Reshaping a minibinder against an ADF-H domain protein

A methionine sits midway along a helix of the target, offering a flexible, oily side chain among charged and polar neighbours. The target is an ADF-H domain-containing protein from Cafeteria roenbergensis, and the binder is a three-helix minibinder of 71 residues.

Target sequence: MAATGMTCTANEEISAAWDALKKSTTKLAAIRFGIETTKVGMKTTAEFKLIDTMERDDSKTNEENWNAMLETLKEDEGCFIVFDMRFEHSGRQMYRPLLVSWCPDSLKVTDRMMIGSNKDQVKRDLTGIQKSLHAAEKDELTYEAAKTATV

Starting binder: QSEAELAEDLRDFKEQMLREIRTPENIRQYRLFYRLMKEDYRERGAKRSPRQREILREVIREMRRELERAQ

Predicted complex (target, then binder):
């Protein structure tokens, strides 16, 4: 079942989405992916899989797009999200992707362990990501917390 | 998640990881899982039934013994 030796960017859909989000001209506000487990006989295997992407609504602020992303989080599904943070910090406009690991308390213990054990590897696999935020409840994912984690 | 499902899921996960605990990488992954299980028990244990907590403690204790054997 372990994700040992598995990279999230070995999945072509995740890799392509990350490449698209990284561009300064990206239309993506977020990408979302998770770990899918499959049991074959007595063996469980795990692989990364893209769940979806969210396009940026340019009529809304970055905070409003962040809050829209939060509304998509489910209490019975863990995931990783890369969000395109765009905000003013110390008089400068910042553009920086933030990795979010969503690991709600209602997940099975083994699913929570899969998220927790892979979050550091995911951060390493997404070349260029420097900041991350891990949460089990939505009130840990305020936009202010996201900005703080991004700086 | 029922108590029986919790016990089965944890045993299956542990056994699958133990089948490969002969390499430094697999030992590191097992140690990481052990640490995360202890953290989850400490931080989320109040949300578990007394029986679920007992199941988790037993698995954590067994994982510690397995790590000691692997050294």
């Amino acid at each position: 079942m372990a994700a040992t030796g598995m990279t999230c960017t070995a999945n072509e859909e995740i890799s392509a989405a990350w490449d698209a989000l990284k561009k300064s001209t990206t239309k993506l506000a977020a990408i979302r992916f998770g770990i899918e487990t499959t049991k074959v006989g007595m063996k469980t295997t795990a692989e990364f899989k893209l769940i979806d992407t969210m396009e940026r609504d340019d009529s809304k602020t970055n905070e409003e797009n962040w809050n829209a992303m939060l509304e998509t989080l489910k209490e019975d599904e863990g995931c990783f999200i890369v969000f395109d943070m765009r905000f003013e910090h110390s008089g400068r406009q910042m553009y920086r992707p933030l990795l979010v690991s969503w690991c709600p308390d209602s997940l099975k213990v083994t699913d929570r362990m899969m998220i927790g054990s892979n979050k550091d590897q995911v951060k390493r696999d997404l070349t260029g990501i420097q900041k991350s935020l891990h949460a089990a409840e939505k009130d840990e994912l305020t936009y202010e917390a996201a900005k703080t984690a991004t700086v | 998640q029922s108590e029986a499902e919790l016990a089965e899921d944890l045993r299956d996960f542990k056994e699958q990881m133990l089948r490969e605990i002969r390499t430094p990488e697999n030992i590191r992954q097992y140690r990481l899982f052990y640490r995360l299980m202890k953290e989850d028990y400490r931080e989320r244990g109040a949300k578990r039934s007394p029986r679920q907590r007992e199941i988790l403690r037993e698995v954590i204790r067994e994982m510690r013994r397995e790590l000691e054997r692997a050294q």

All structures and outcomes here are computed predictions about the interface, not measurements. Each step makes replacements in the reference, the best binder so far. Target residues are identified as such, and all others belong to the binder.

Step 1 combines L10E and L36V. L10 grazes target V109 and T110, while L36 rests on target M113, G116 and S117. As a result of the pair, predicted affinity falls. No reliable binding pose emerges, perhaps because glutamate brings charge into a nonpolar spot, though the shorter valine could also contribute.

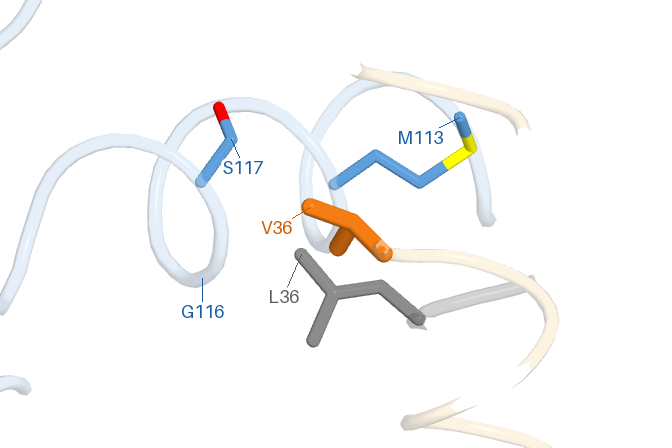
L36V beside target M113, G116 and S117, with the old side chain gray, the new one orange and target residues blue. Here and below, any dashes link polar atoms that lie close in one sampled model; the discussion ignores those that don't recur across predictions.

Step 2 is F33W alone, at a ring lying on target M113. The predicted change in binding is an increase, and W33 is kept. Tryptophan also covers target M114 and S117, so its broader face probably buries more of the helix.

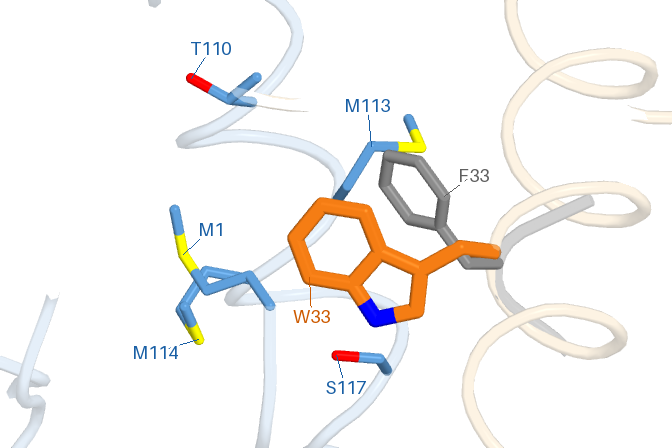
F33W with target M113, M114 and S117.

Step 3 pairs W33Y, at that same ring, with D9E, whose aspartate hydrogen-bonds to target T110. If both go ahead, the reference remains the better predicted binder. E9 adds bonds to the target backbone, but Y33 trades target M114 for target M1, and Q1 and L6 lose contacts. Either replacement could be responsible.

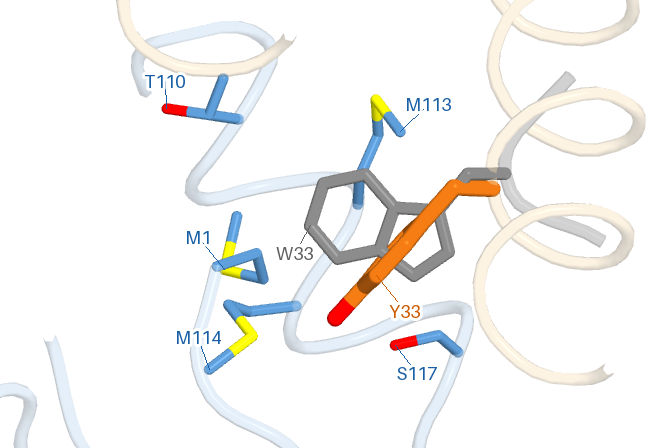
W33Y with target M1, M113, M114 and S117.

Step 4 brings F13Y, M37Q and K47P. F13 touches target T110, M37 covers target V109 and M113, and K47 pairs with target D105 and E137. Predicted affinity is severely compromised, and the binder's placement becomes uncertain. Added polarity at the hydrophobic patch and a proline in helix 2 are both plausible causes.

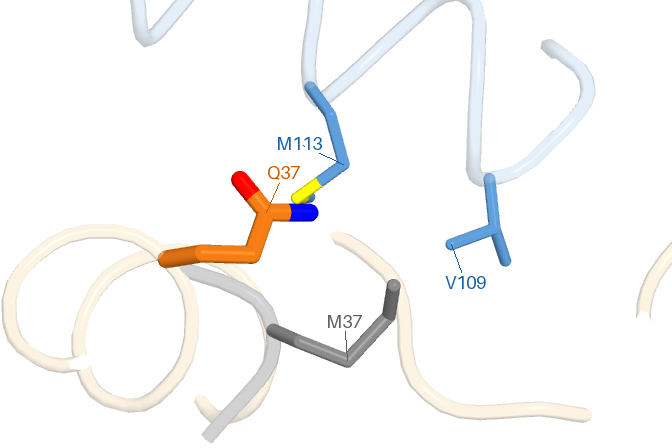
M37Q, laid onto the earlier pose, near target V109 and M113.

Step 5 makes Q1E, Q16N and M37L. Q1 meets target K108 and V109, Q16 target M1 and T44, and M37 target V109 and M113. This binder outperforms the reference in the prediction and replaces it. E1 keeps the old contacts, N16 only brushes the target, and L37 retains target M113. An acid near target K108 may help, but no replacement is isolated.

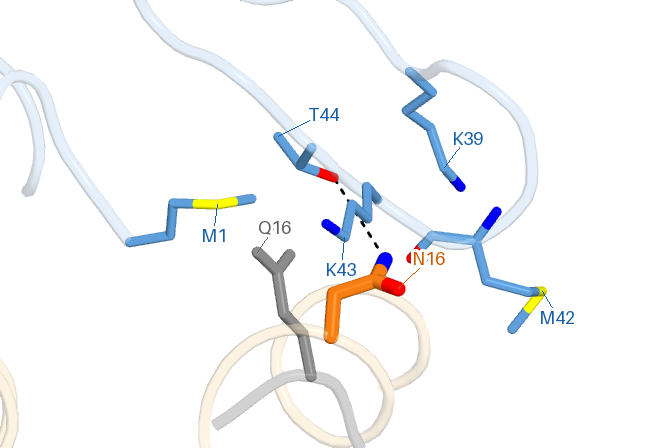
Q16N with target M1, M42 and T44.

Step 6 tries D9N, M17G, L37V and R44K. D9 and R44 form salt bridges with target K108 and D105, while M17 and L37 touch target M1 and M113. Together the replacements sharply lower predicted affinity and leave no dependable pose. Neutralizing an acid and putting glycine in a helix could each be costly.

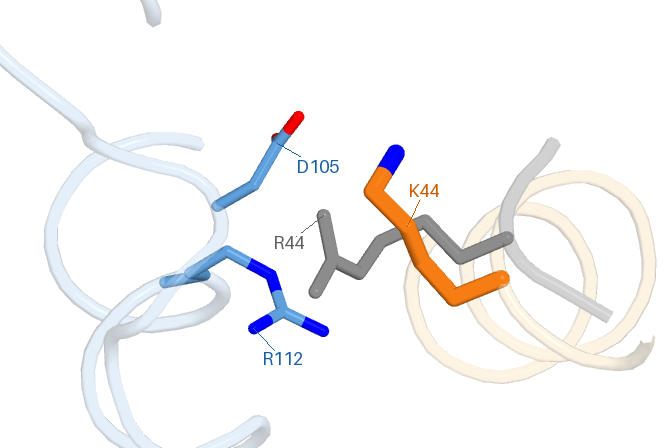
R44K near target D105 and R112.

Step 7 combines M17L, L36K and L56M. M17 touches target M1, L36 lies along the target helix, and L56 has no steady partner. As a result, predicted affinity decreases. L17 and K36 keep the same partners and M56 reaches target V109, but L10, F13 and W33 each lose a contact, suggesting a poorer overall fit.

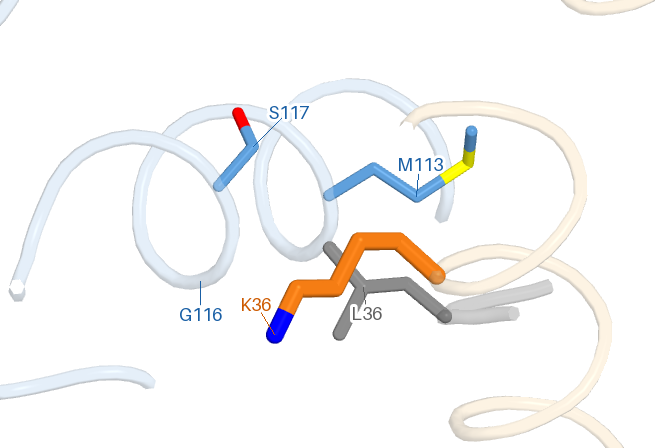
L36K with target M113, G116 and S117.

Step 8 pairs L36K with F13L, whose phenylalanine lies against target T110 and M113. The computed change in binding is a large decrease, with no trustworthy pose. Altering both neighbours of target M113 may remove too much cover in this background.

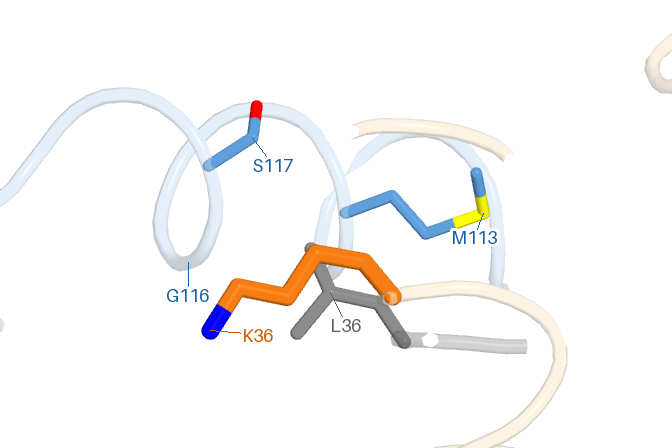
L36K beside target M113, G116 and S117.

Step 9 makes E1Q, L10E, R44N and R48E. E1 touches target K108, L10 touches target V109, R44 pairs with target D105, and R48 sits near target R112. With these in place, the reference is by far the better predicted binder. The variant cannot be placed reliably. Charge at position 10 is again a suspect, as is removing the partner of target D105.

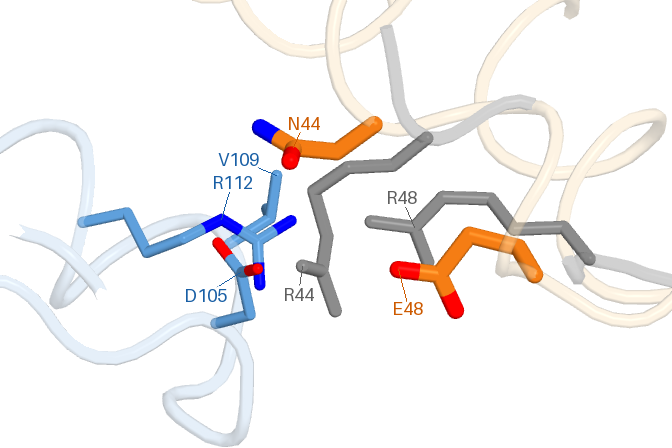
R44N and R48E near target D105, V109 and R112.

Step 10 isolates L36K, replacing the leucine that spans target M113, G116 and S117. Predicted affinity is compromised. Lysine retains only target G116, so leucine's compact hydrocarbon seems to cover this shallow surface better.

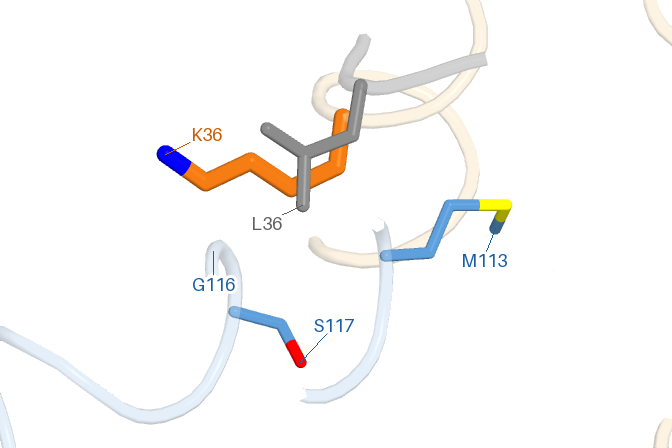
L36K against target M113, G116 and S117.

Step 11 joins L36K to N26G, L56M and V59M, at three positions without steady target contacts. The variant is predicted to outperform the reference, and all four carry forward. K36 lies on target G116 and S117, near the like charge of target K119, and M56 reaches target V109. Step 7 also had K36 and M56, and neither G26 nor M59 holds the target, so the contacts do not explain the gain.

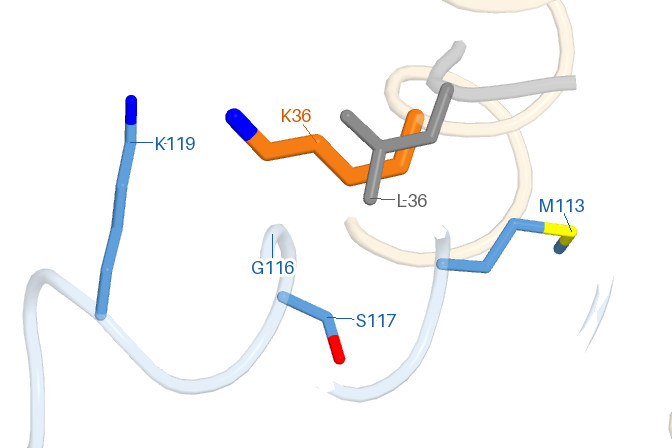
L36K with target G116, S117 and K119.

Step 12 shortens two acids, E1D and E25D. E1 touches target K108 and bonds to the backbone of target V109, while E25 has no steady partner. The effect is lower predicted affinity. Neither aspartate engages the target, and D1 is probably too short to preserve the terminal contacts.

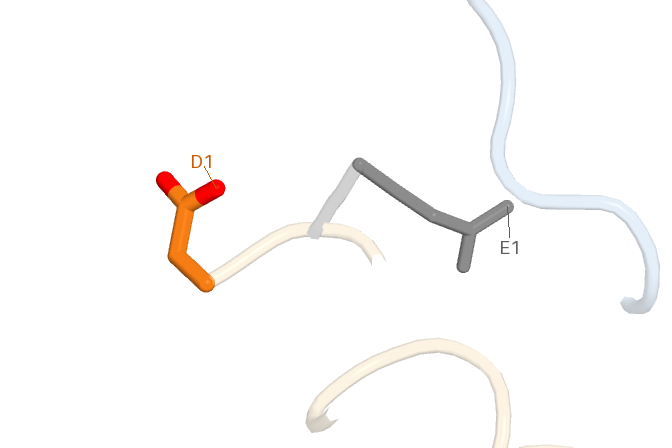
E1D, with the old binder laid onto the new pose and no target residue close enough to draw.

Step 13 makes F13L and R19M. F13 now touches target T110 and M114, and R19 skims target K43. As a result, predicted affinity rises, and both are kept. L13 fits among target M1, T110 and M113, while M19 brushes target M42. Removing a positive charge near a target lysine may help, and the contrast with step 8 suggests that L13 depends on its surroundings.

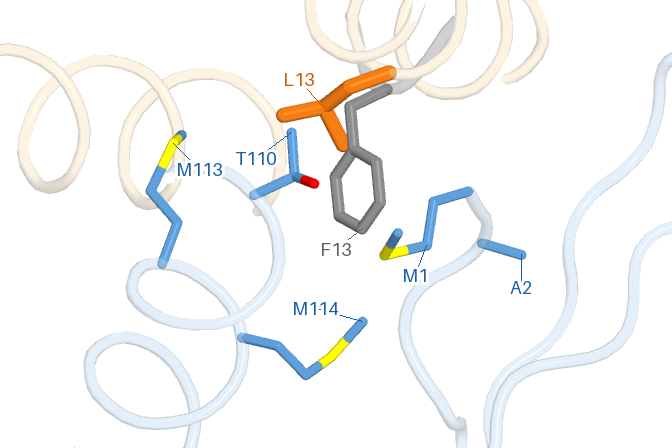
F13L with target M1, T110, M113 and M114.

Step 14 tries L13I, K36Y and L37I. Both leucines touch target M113, and K36 bonds to the backbone of target G116. The predicted change in binding is a steep drop. I13 loses target M1, Y36 leans toward target R112, and L32 and W33 leave target S117. Beta-branched side chains or the bulky tyrosine may shift how the helices sit.

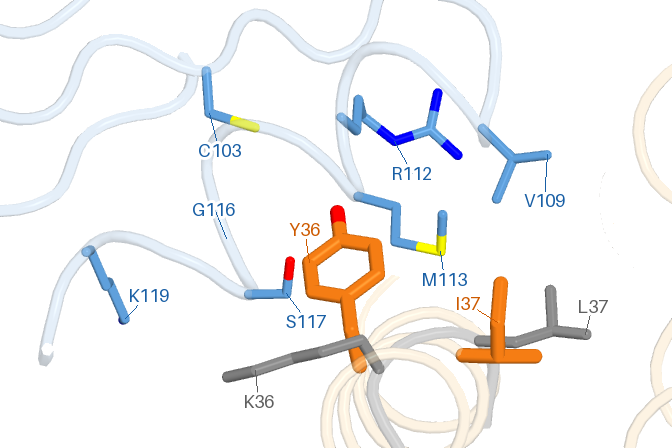
K36Y and L37I with target R112, M113, G116 and S117.

Step 15 makes M17L, E25A and R48A. M17 grazes target M1, E25 has no steady contact, and R48 lies near target R112. With these made, the reference is outperformed in predicted binding, so all three stay. L17 skims target A2, and N16 settles on target T44. Relief of repulsion between the arginines is a plausible reason, though it is not tested alone.

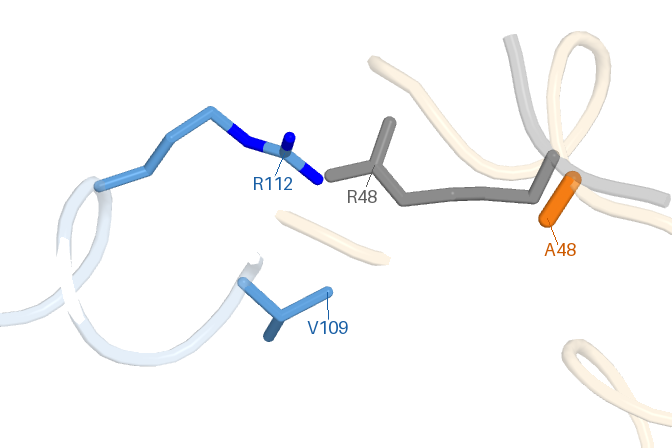
R48A near target V109 and R112.

Step 16 combines E1D, L10Y, L17M and K36L. E1 holds target K108 and V109, L10 and L17 make only glancing contacts, and K36 covers target G116 and S117. Predicted affinity is badly compromised. L36 regains target M113 and Y10 meets target V109, but D1 and L6 disengage and D9 loses its salt bridge. A loosened start to helix 1 probably outweighs the gains.

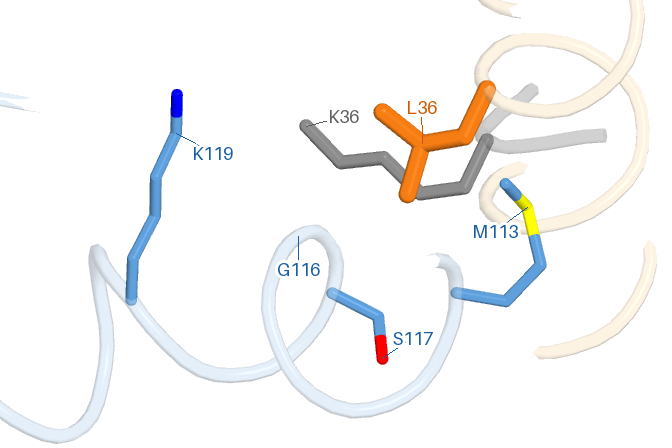
K36L with target M113, G116 and S117.

Step 17 makes E1K, L17M and K47F. E1 lies against target K108, L17 grazes target A2, and K47 pairs with target D105. The set greatly lowers predicted affinity, and no convincing pose results. Likely reasons are a positive charge facing target K108 and the loss of one facing target D105.

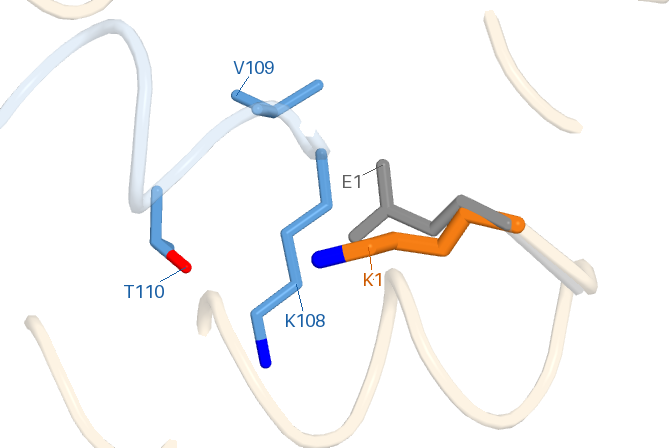
E1K, laid onto the earlier pose, near target K108, V109 and T110.

Step 18 tries L32Q, W33Y, K36A and K47R. L32, W33 and K36 surround target S117, and K47 pairs with target D105. As a result, predicted affinity roughly holds, and the reference stays. Y33 covers target M113, M114 and S117 and hydrogen-bonds to target N118, A36 touches target M113, and R47 keeps the salt bridge. Similar coverage probably accounts for the tie.

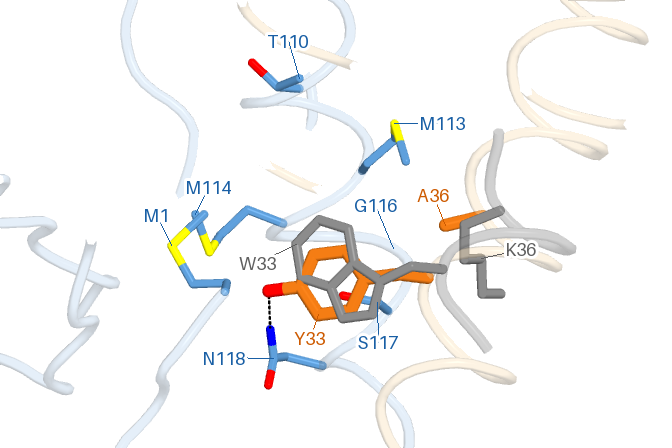
W33Y and K36A with target M113, M114, S117 and N118.

The best design is therefore that of step 15, predicted to bind far better than the start and modelled with a confident interface. It carries Q1E, F13L, Q16N, M17L, R19M, E25A, N26G, F33W, L36K, M37L, R48A, L56M and V59M.

Final binder: ESEAELAEDLRDLKENLLMEIRTPAGIRQYRLWYRKLKEDYRERGAKASPRQREIMREMIREMRRELERAQ

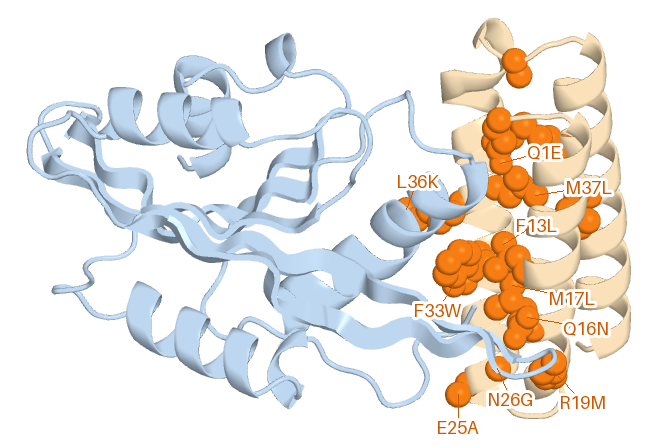
The final complex, with the target pale blue, the binder pale orange and side chains that differ from the start as orange spheres.

The predictions favor a hydrophobic collar around target M113, built from leucines at 13 and 37 and a broad aromatic at 33. Tryptophan there is the only gain shown in isolation, and tyrosine keeps pace in just one of two combinations. L6 and M56 cover target V109, while N16 bonds to the backbone of target M42 and T44. Position 36 depends on context: leucine beats lysine in direct comparison, yet lysine and alanine both appear in well-ranked designs.

Around that centre, the predictions favor complementary charge: glutamate at 1 and acids at 5 and 9 for target K108, D12 for target K39, D40 for target R112, and basic residues at 44 and 47 for target D105, with position 48 neutral. On the evidence of combined replacements, they disfavor aspartate or lysine at 1, glutamate at 10, beta-branched or polar residues at 13 and 37, and helix breakers at 17 and 47.